The target is archease, a eukaryotic protein from a family that assists RNA ligation. Its binding site joins an exposed strand, a helix and a neighboring loop, mixing hydrophobic patches with acidic side chains.

Target sequence: MFIGGDTLEEAFEQVAMSMFGYMTEIDKVDILMSQDIEADGHDMLSLLFHFLDEFLYVFSAEPYFIAKKVKILSFDRENFKIKARGYGEIFDLDKHPQGTEVKAITYSNMQVHENEDKCELFVIIDI

Starting nanobody: QVQLQESGGGLVQPGGSLRLSCAASGTIIALQNMGWYRQAPGKERELVASIYKRGMTLYAESVEGRFTISRDNVKNTLYLQMNSLKPEDTAMYYCRDVTDKSWGQGTQVTVSS

Computed backbone of the complex, before any changes:
Amino acid sequence: MFIGGDTLEEAFEQVAMSMFGYMTEIDKVDILMSQDIEADGHDMLSLLFHFLDEFLYVFSAEPYFIAKKVKILSFDRENFKIKARGYGEIFDLDKHPQGTEVKAITYSNMQVHENEDKCELFVIIDI
Amino acid sequence: QVQLQESGGGLVQPGGSLRLSCAASGTIIALQNMGWYRQAPGKERELVASIYKRGMTLYAESVEGRFTISRDNVKNTLYLQMNSLKPEDTAMYYCRDVTDKSWGQGTQVTVSS
């Protein structure tokens, strides 16, 4: 996955939504529930890894939450901590087409680029 | 065998509060994804709130900001704090061990003037 954004927060939000877009048709997901997640890391790469991995976990464990939108509520760049909220619903095979299975987030070739006007992320997911 | 016993339901006026409890045995709720579900007459059972074993929480939009799910891992008890109750919250409320797929018998909440 290659994702850009105007800010680091926007780029993180967009890469999470891109990951969910592999799993189903996001247009068929309604916003009926909200899921809070927290992630922390020791640097920006591990923070990105754990942020995506927490969203993958809530999709993969009952009751199987899938997000249509992701909002970062706080982004602590000094301590590498994120609080975020996903907006979506419980994944239901009768409603949501099954897309590509995402098996894991990987550190392989993971990159975070911050420029004055934009941020770019590179993430390889194991499918 | 898993046993889940809900309590704390009752009749309350709109705007009021209730705290539901679910005492668990035969399972360790700290190792489970747990949830509160409700069923109004003539409707399907719906998820109200869930807490994952890692501590993350999930809420239905209709209760977000008004209801709080929590647990006491020492007492092996799941809670639902319900504030600013509305007539639409009237339902039978069920505790579920989501990982084990076990249900309690339910406790009735009725919000009426």

Residues are numbered sequentially along each chain, not by an antibody scheme. All structures and effects described here come from a structural model and remain unverified by experiment.

At the start, the binder's CDR2 pairs with the target strand at S34 to D36 and reaches the helix at E54, Y57 and V58. CDR1 and CDR3 meet the loop at target E62. Each mutant is compared with its parent, the best design so far.

## Mutant 1: S50P+L58F

Binder S50 grazes target P63, while binder L58 rests on target M33, Q35 and F65. With S50P+L58F present, the binder's hold is predicted to loosen greatly. No reliable pose emerges. Proline may distort the binder's strand, or phenylalanine may crowd the leucine's site.

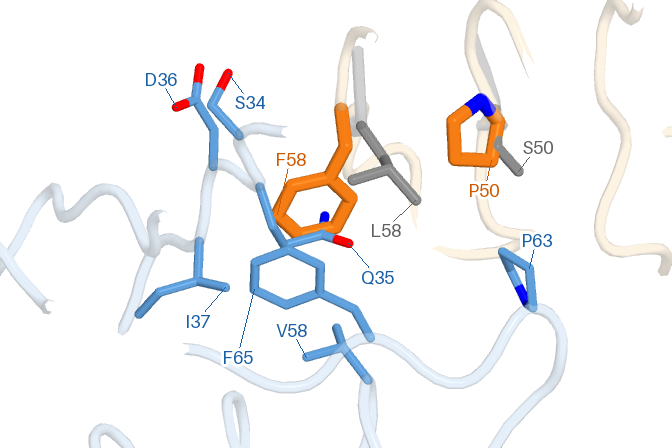
S50P+L58F laid onto the parent's pose near target Q35, P63 and F65, with old side chains gray, new ones orange and target residues blue. Here and below, any dashes link polar atoms that lie close in one sampled model; a bond that most other predictions lack is treated as absent in the text.

## Mutant 2: S50K+Y52R

Besides S50, this changes binder Y52, which lies against target Y57, V58, A61 and P63 and hydrogen-bonds to Q35 and the V58 backbone. The mutant seems, in the model, to bind far less strongly than the parent. Its placement is uncertain, perhaps because long, charged side chains suit this largely nonpolar patch poorly.

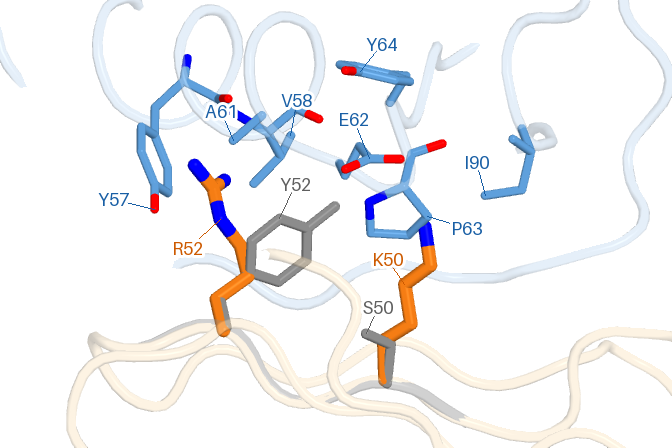
S50K+Y52R laid onto the parent's pose near target Y57, V58 and P63.

## Mutant 3: S50K+L58D

Charges replace binder S50, beside target P63, and binder L58, on target M33, Q35 and F65. The change sharply decreases predicted affinity. No dependable complex forms, plausibly because burying charge against hydrophobic residues is costly.

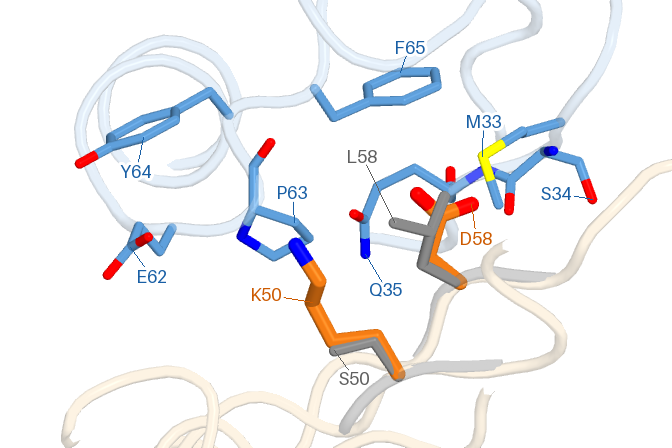
S50K+L58D laid onto the parent's pose near target M33, P63 and F65.

## Mutant 4: N33T+S50N+L58Y

Binder N33, which hydrogen-bonds to the target's E62 backbone, changes along with S50 and L58. From what the model says, this likely diminishes binding greatly. The pose is unresolved; threonine may be too short for that bond, or tyrosine too large at 58.

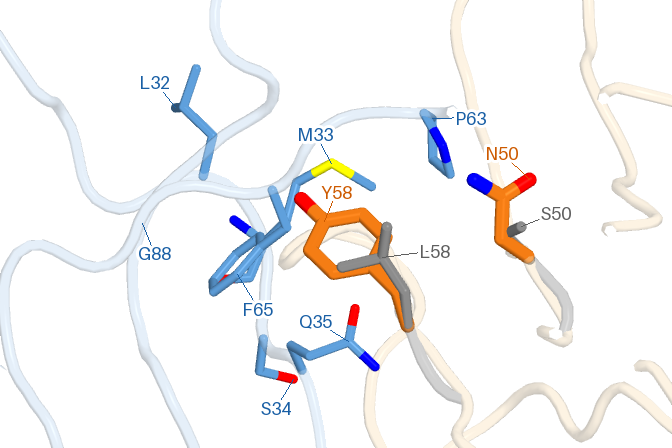
S50N and L58Y laid onto the parent's pose near target M33, P63 and F65.

## Mutant 5: L58I+T99Y

Binder L58, on target M33, Q35 and F65, becomes its isomer, while binder T99 has no steady contact to give up. Predicted affinity falls far below the parent's. Without a trustworthy pose, isoleucine's different branching cannot be separated from the added CDR3 bulk.

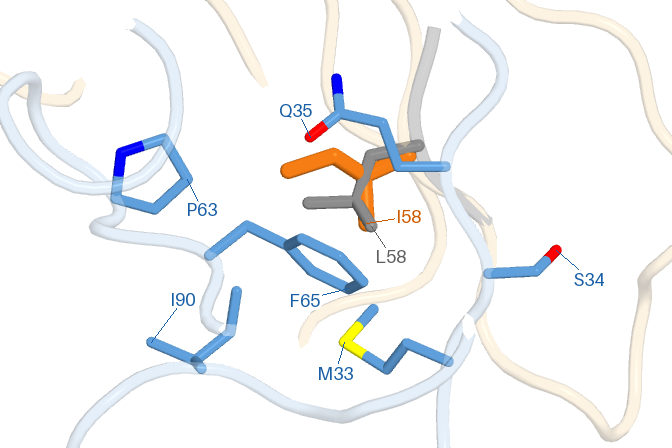
L58I near target M33, Q35 and F65.

## Mutant 6: Y52W+K53Y+L58F

Larger rings replace the binder's packing residues Y52 and L58, and also K53, which brushes target Y57. With these present, the modelled hold weakens drastically. The binder finds no settled position, possibly because CDR2 cannot fit so much bulk against the target.

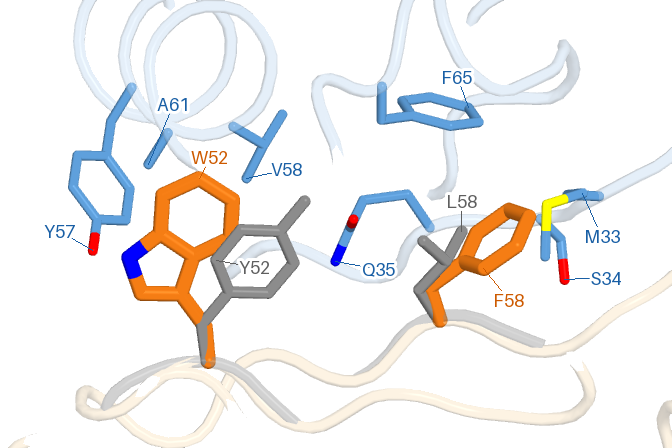
Y52W and L58F laid onto the parent's pose near target Y57, V58 and F65.

## Mutant 7: N33K+R54K

Binder N33 bonds to the target's E62 backbone; binder R54 forms a salt bridge with target E54 and leans on Y57. This mutant appears to bind much more weakly in the model, which cannot place it reliably. Lysine keeps the charge at 54 but lacks arginine's flat, multi-donor tip, so positive charge alone may not suffice.

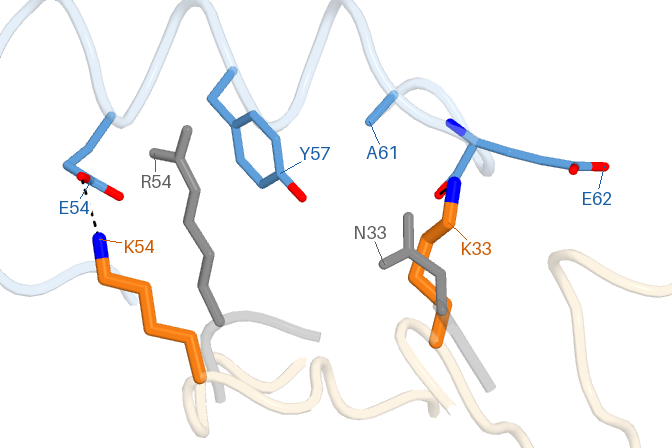
N33K+R54K near target E54, Y57 and E62.

## Mutant 8: Y52R+L58I

Binder Y52 covers the target helix around V58, and binder L58 covers target M33 and F65. Changing both greatly decreases computed affinity. No convincing pose remains, and either substitution could be responsible, since each has already appeared in a poorly scoring combination.

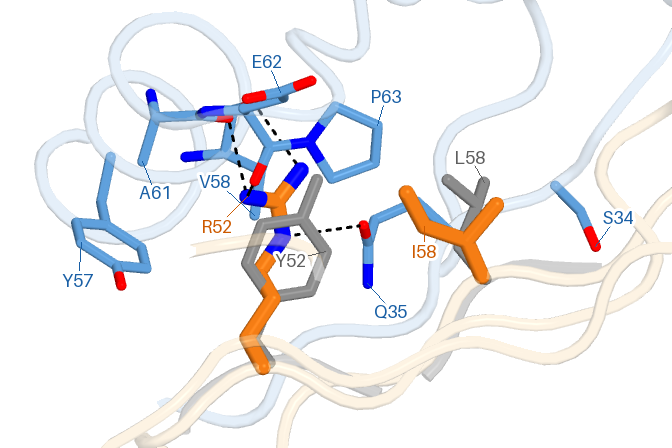
Y52R+L58I near target Q35, V58 and P63.

## Mutant 9: Y52H+R54I

Binder Y52 and R54 both touch target Y57, and R54 also pairs with target E54. The model suggests that this pair of substitutions severely diminishes binding. The pose is indeterminate, but isoleucine cannot form the salt bridge, which may contribute.

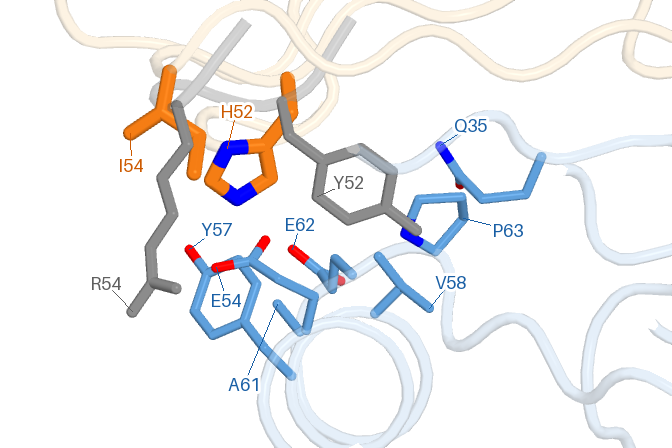
Y52H+R54I near target E54, Y57 and V58.

## Mutant 10: T57K+L58W

Binder T57 uses its backbone to bond with target Q35 and D36, right beside the packing residue L58. Expected affinity drops far below the parent's, with no credible pose. Tryptophan may overfill the site and disturb the adjacent strand pairing, though lysine could also be at fault.

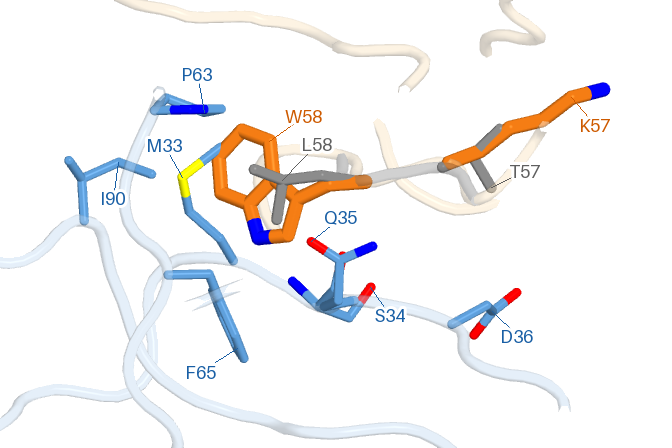
T57K+L58W laid onto the parent's pose near target Q35, D36 and F65.

## Mutant 11: L58I+Y59F+T99V

Binder L58 and the noncontacting T99 change together with Y59, whose backbone pairs with target S34. With all three present, the hold is predicted to loosen.

Binder I58 keeps leucine's partners and adds target P63, F59 keeps the backbone bond, and V99 grazes target E62. However, binder L47, M56 and E61 lose packing on target P63, I37 and L32, respectively. Even conservative changes seem able to shift the fit.

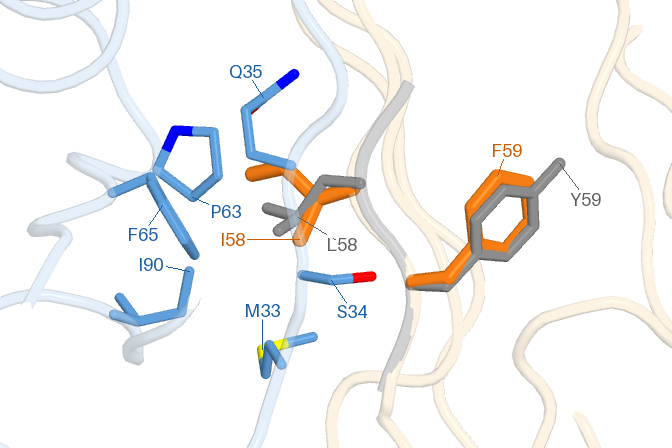
L58I and Y59F near target M33, S34 and F65.

## Mutant 12: Y52V+Y59L

Two binder tyrosines shrink: Y52, on the target helix and loop, and Y59, paired with target S34. The mutant seems, by prediction, to bind more strongly than the parent, and it becomes the new parent.

Binder V52 touches only target Y57, while L59 preserves the backbone bond. Binder M56 moves from target Y57 and V58 to E54, and binder E64 gains a hydrogen bond to target S34. These contacts do not readily explain the gain.

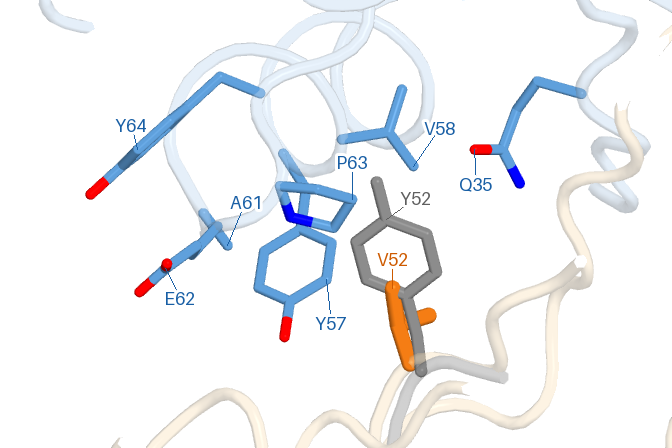
Y52V near target Y57, V58 and P63.

## Mutant 13: V52Y+V98A

Binder V52, touching target Y57, reverts to tyrosine, and binder V98, against target E62, shrinks. The change increases predicted affinity and is carried forward along with L59.

Binder Y52 again spans target Q35, Y57, V58 and P63. Binder A98 still touches target E62, which gains a salt bridge from binder K101 but loses its backbone bond to binder N33. The restored ring may help, or alanine may make room for the lysine.

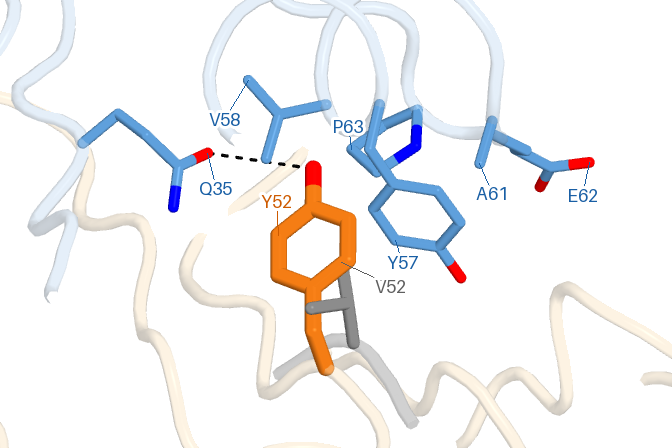
V52Y near target Q35, Y57, V58 and P63.

## Mutant 14: Y52V+R54N+L58H

This replaces binder Y52 on the helix, R54 in its salt bridge with target E54, and L58 on target M33 and F65. According to the model, binding likely diminishes greatly, and no stable placement is found. Valine at 52 was tolerated earlier, so suspicion falls more on the lost charge and the polar histidine.

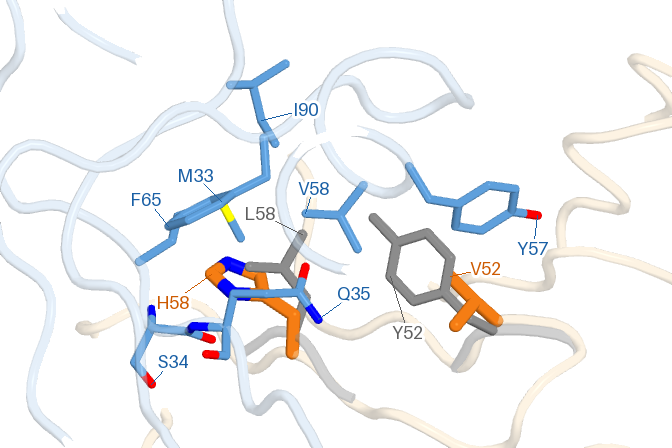
Y52V and L58H laid onto the parent's pose near target M33, V58 and F65.

## Mutant 15: L31D+Q32N+K53R

Binder L31 and Q32 make no steady target contact, and binder K53 only skims target Y57. Predicted affinity rises above the parent's, so all three substitutions are kept.

Binder R53 forms a salt bridge with target E54 and lies against Y57. Binder R54 now reaches target D40, Y52 trades its hydrogen bond from target Q35 to E54, and N33 regains the target's E62 backbone. Arginine is the likeliest contributor, although D31 and N32, still out of contact, could act through loop shape.

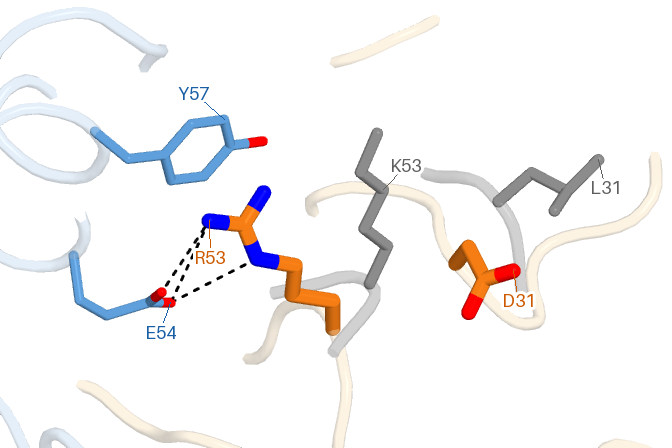
K53R and L31D, with target E54 and Y57.

## Mutant 16: L58T+K101N

In this parent, binder L58 contacts target M33, S34, Q35 and F65, and binder K101 pairs with target E62. With L58T+K101N present, the predicted hold loosens greatly.

Binder T58 hydrogen-bonds to target Q35 but no longer reaches S34 or F65. Binder N101 makes no steady contact, and binder R54 loses target D40. The new polar bond apparently cannot repay the lost packing and salt bridges.

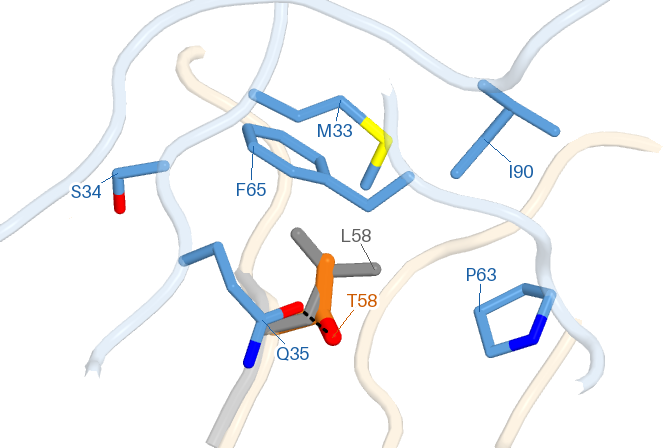
L58T near target M33, Q35 and F65.

## Mutant 17: N33V+L58F

Binder N33 now hydrogen-bonds to target Y57 and the E62 backbone, while L58 sits against the target strand and F65. The mutant appears far weaker than the parent in the model, with no well-defined pose. Valine cannot make those bonds, and phenylalanine may again fit poorly.

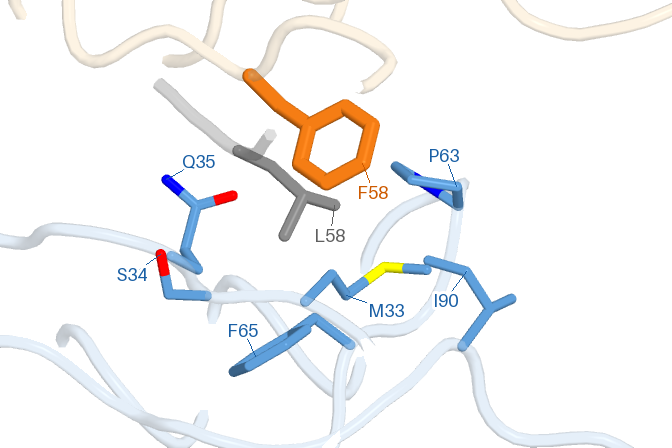
L58F near target M33, Q35 and F65.

## Mutant 18: M56S+A98I

Binder M56 lies across target I37, E38 and E54, and binder A98 touches target E62. The change decreases computed affinity.

Binder S56 reaches only target I37, while I98 still meets E62. The bonds from binder Y52 to target E54 and binder R54 to target D40 disappear. Methionine may support this polar network, though the larger residue at 98 could also matter.

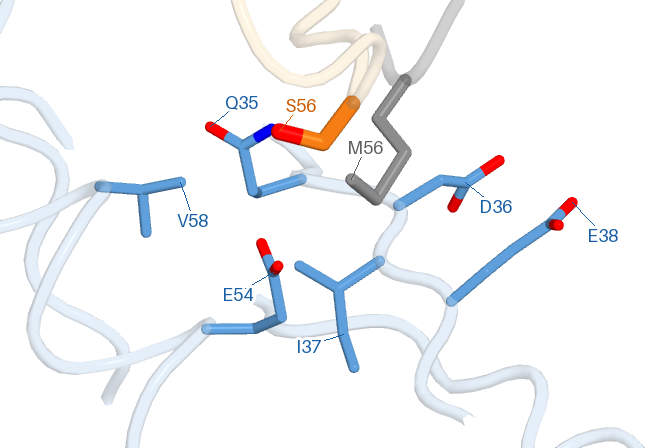
M56S near target I37, E38 and E54.

## Mutant 19: N33G+M56Y

Binder N33 bonds to target Y57 and E62, and binder M56 bridges the target's strand and helix. The model indicates that N33G+M56Y likely diminishes binding greatly.

Binder Y56 packs broadly and hydrogen-bonds to target E54 and the E38 backbone. Yet G33 loses steady contact, and the Y52 and R54 bonds to target E54 and D40, respectively, vanish again. Richer contacts at one position apparently need not improve the whole interface.

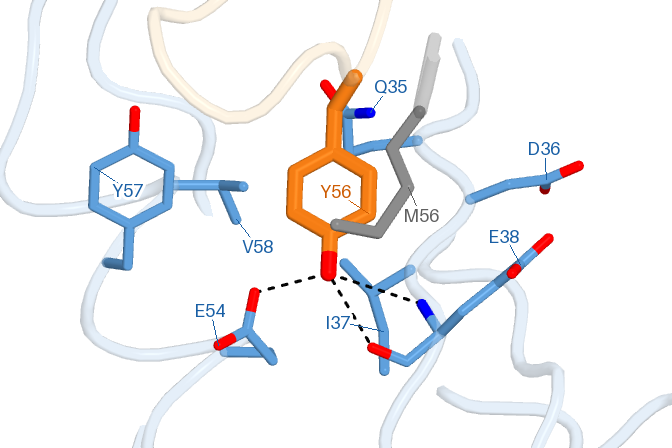
M56Y near target I37, E38, E54 and Y57.

## What the target wants

The best design is mutant 15, predicted with a confident interface to bind far better than the start. It carries L31D, Q32N, K53R, Y59L and V98A.

Final sequence: QVQLQESGGGLVQPGGSLRLSCAASGTIIADNNMGWYRQAPGKERELVASIYRRGMTLLAESVEGRFTISRDNVKNTLYLQMNSLKPEDTAMYYCRDATDKSWGQGTQVTVSS

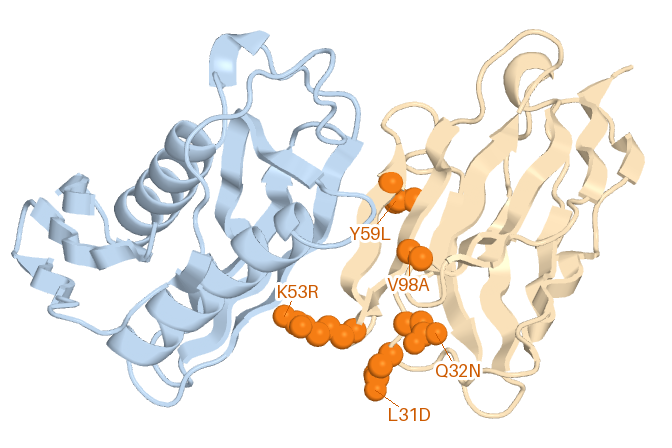
The final complex, with the target pale blue, the binder pale orange and side chains that differ from the start as orange spheres.

No substitution was tested alone, so these preferences are inferences. The predictions favor backbone pairing from binder T57 and L59 to target S34 through D36, with binder L58 and framework L47 covering the hydrophobic patch around target M33. Every mutant that replaced L58 fared worse, whether the replacement was aromatic, polar, charged or isomeric.

Toward the helix, they favor tyrosine at binder 52, although valine can be tolerated, and flexible methionine at 56. Arginines at binder 53 and 54 suit target E54, with R54 also reaching D40. Around target E62, they favor a hydrogen-bonding asparagine at binder 33, a small residue at 98, and the positive charges of R96 and K101.

The predictions argue against adding charge or bulk at binder 50, 52 and 58, and against giving up N33's hydrogen bonds or the salt bridges to the target's acidic residues.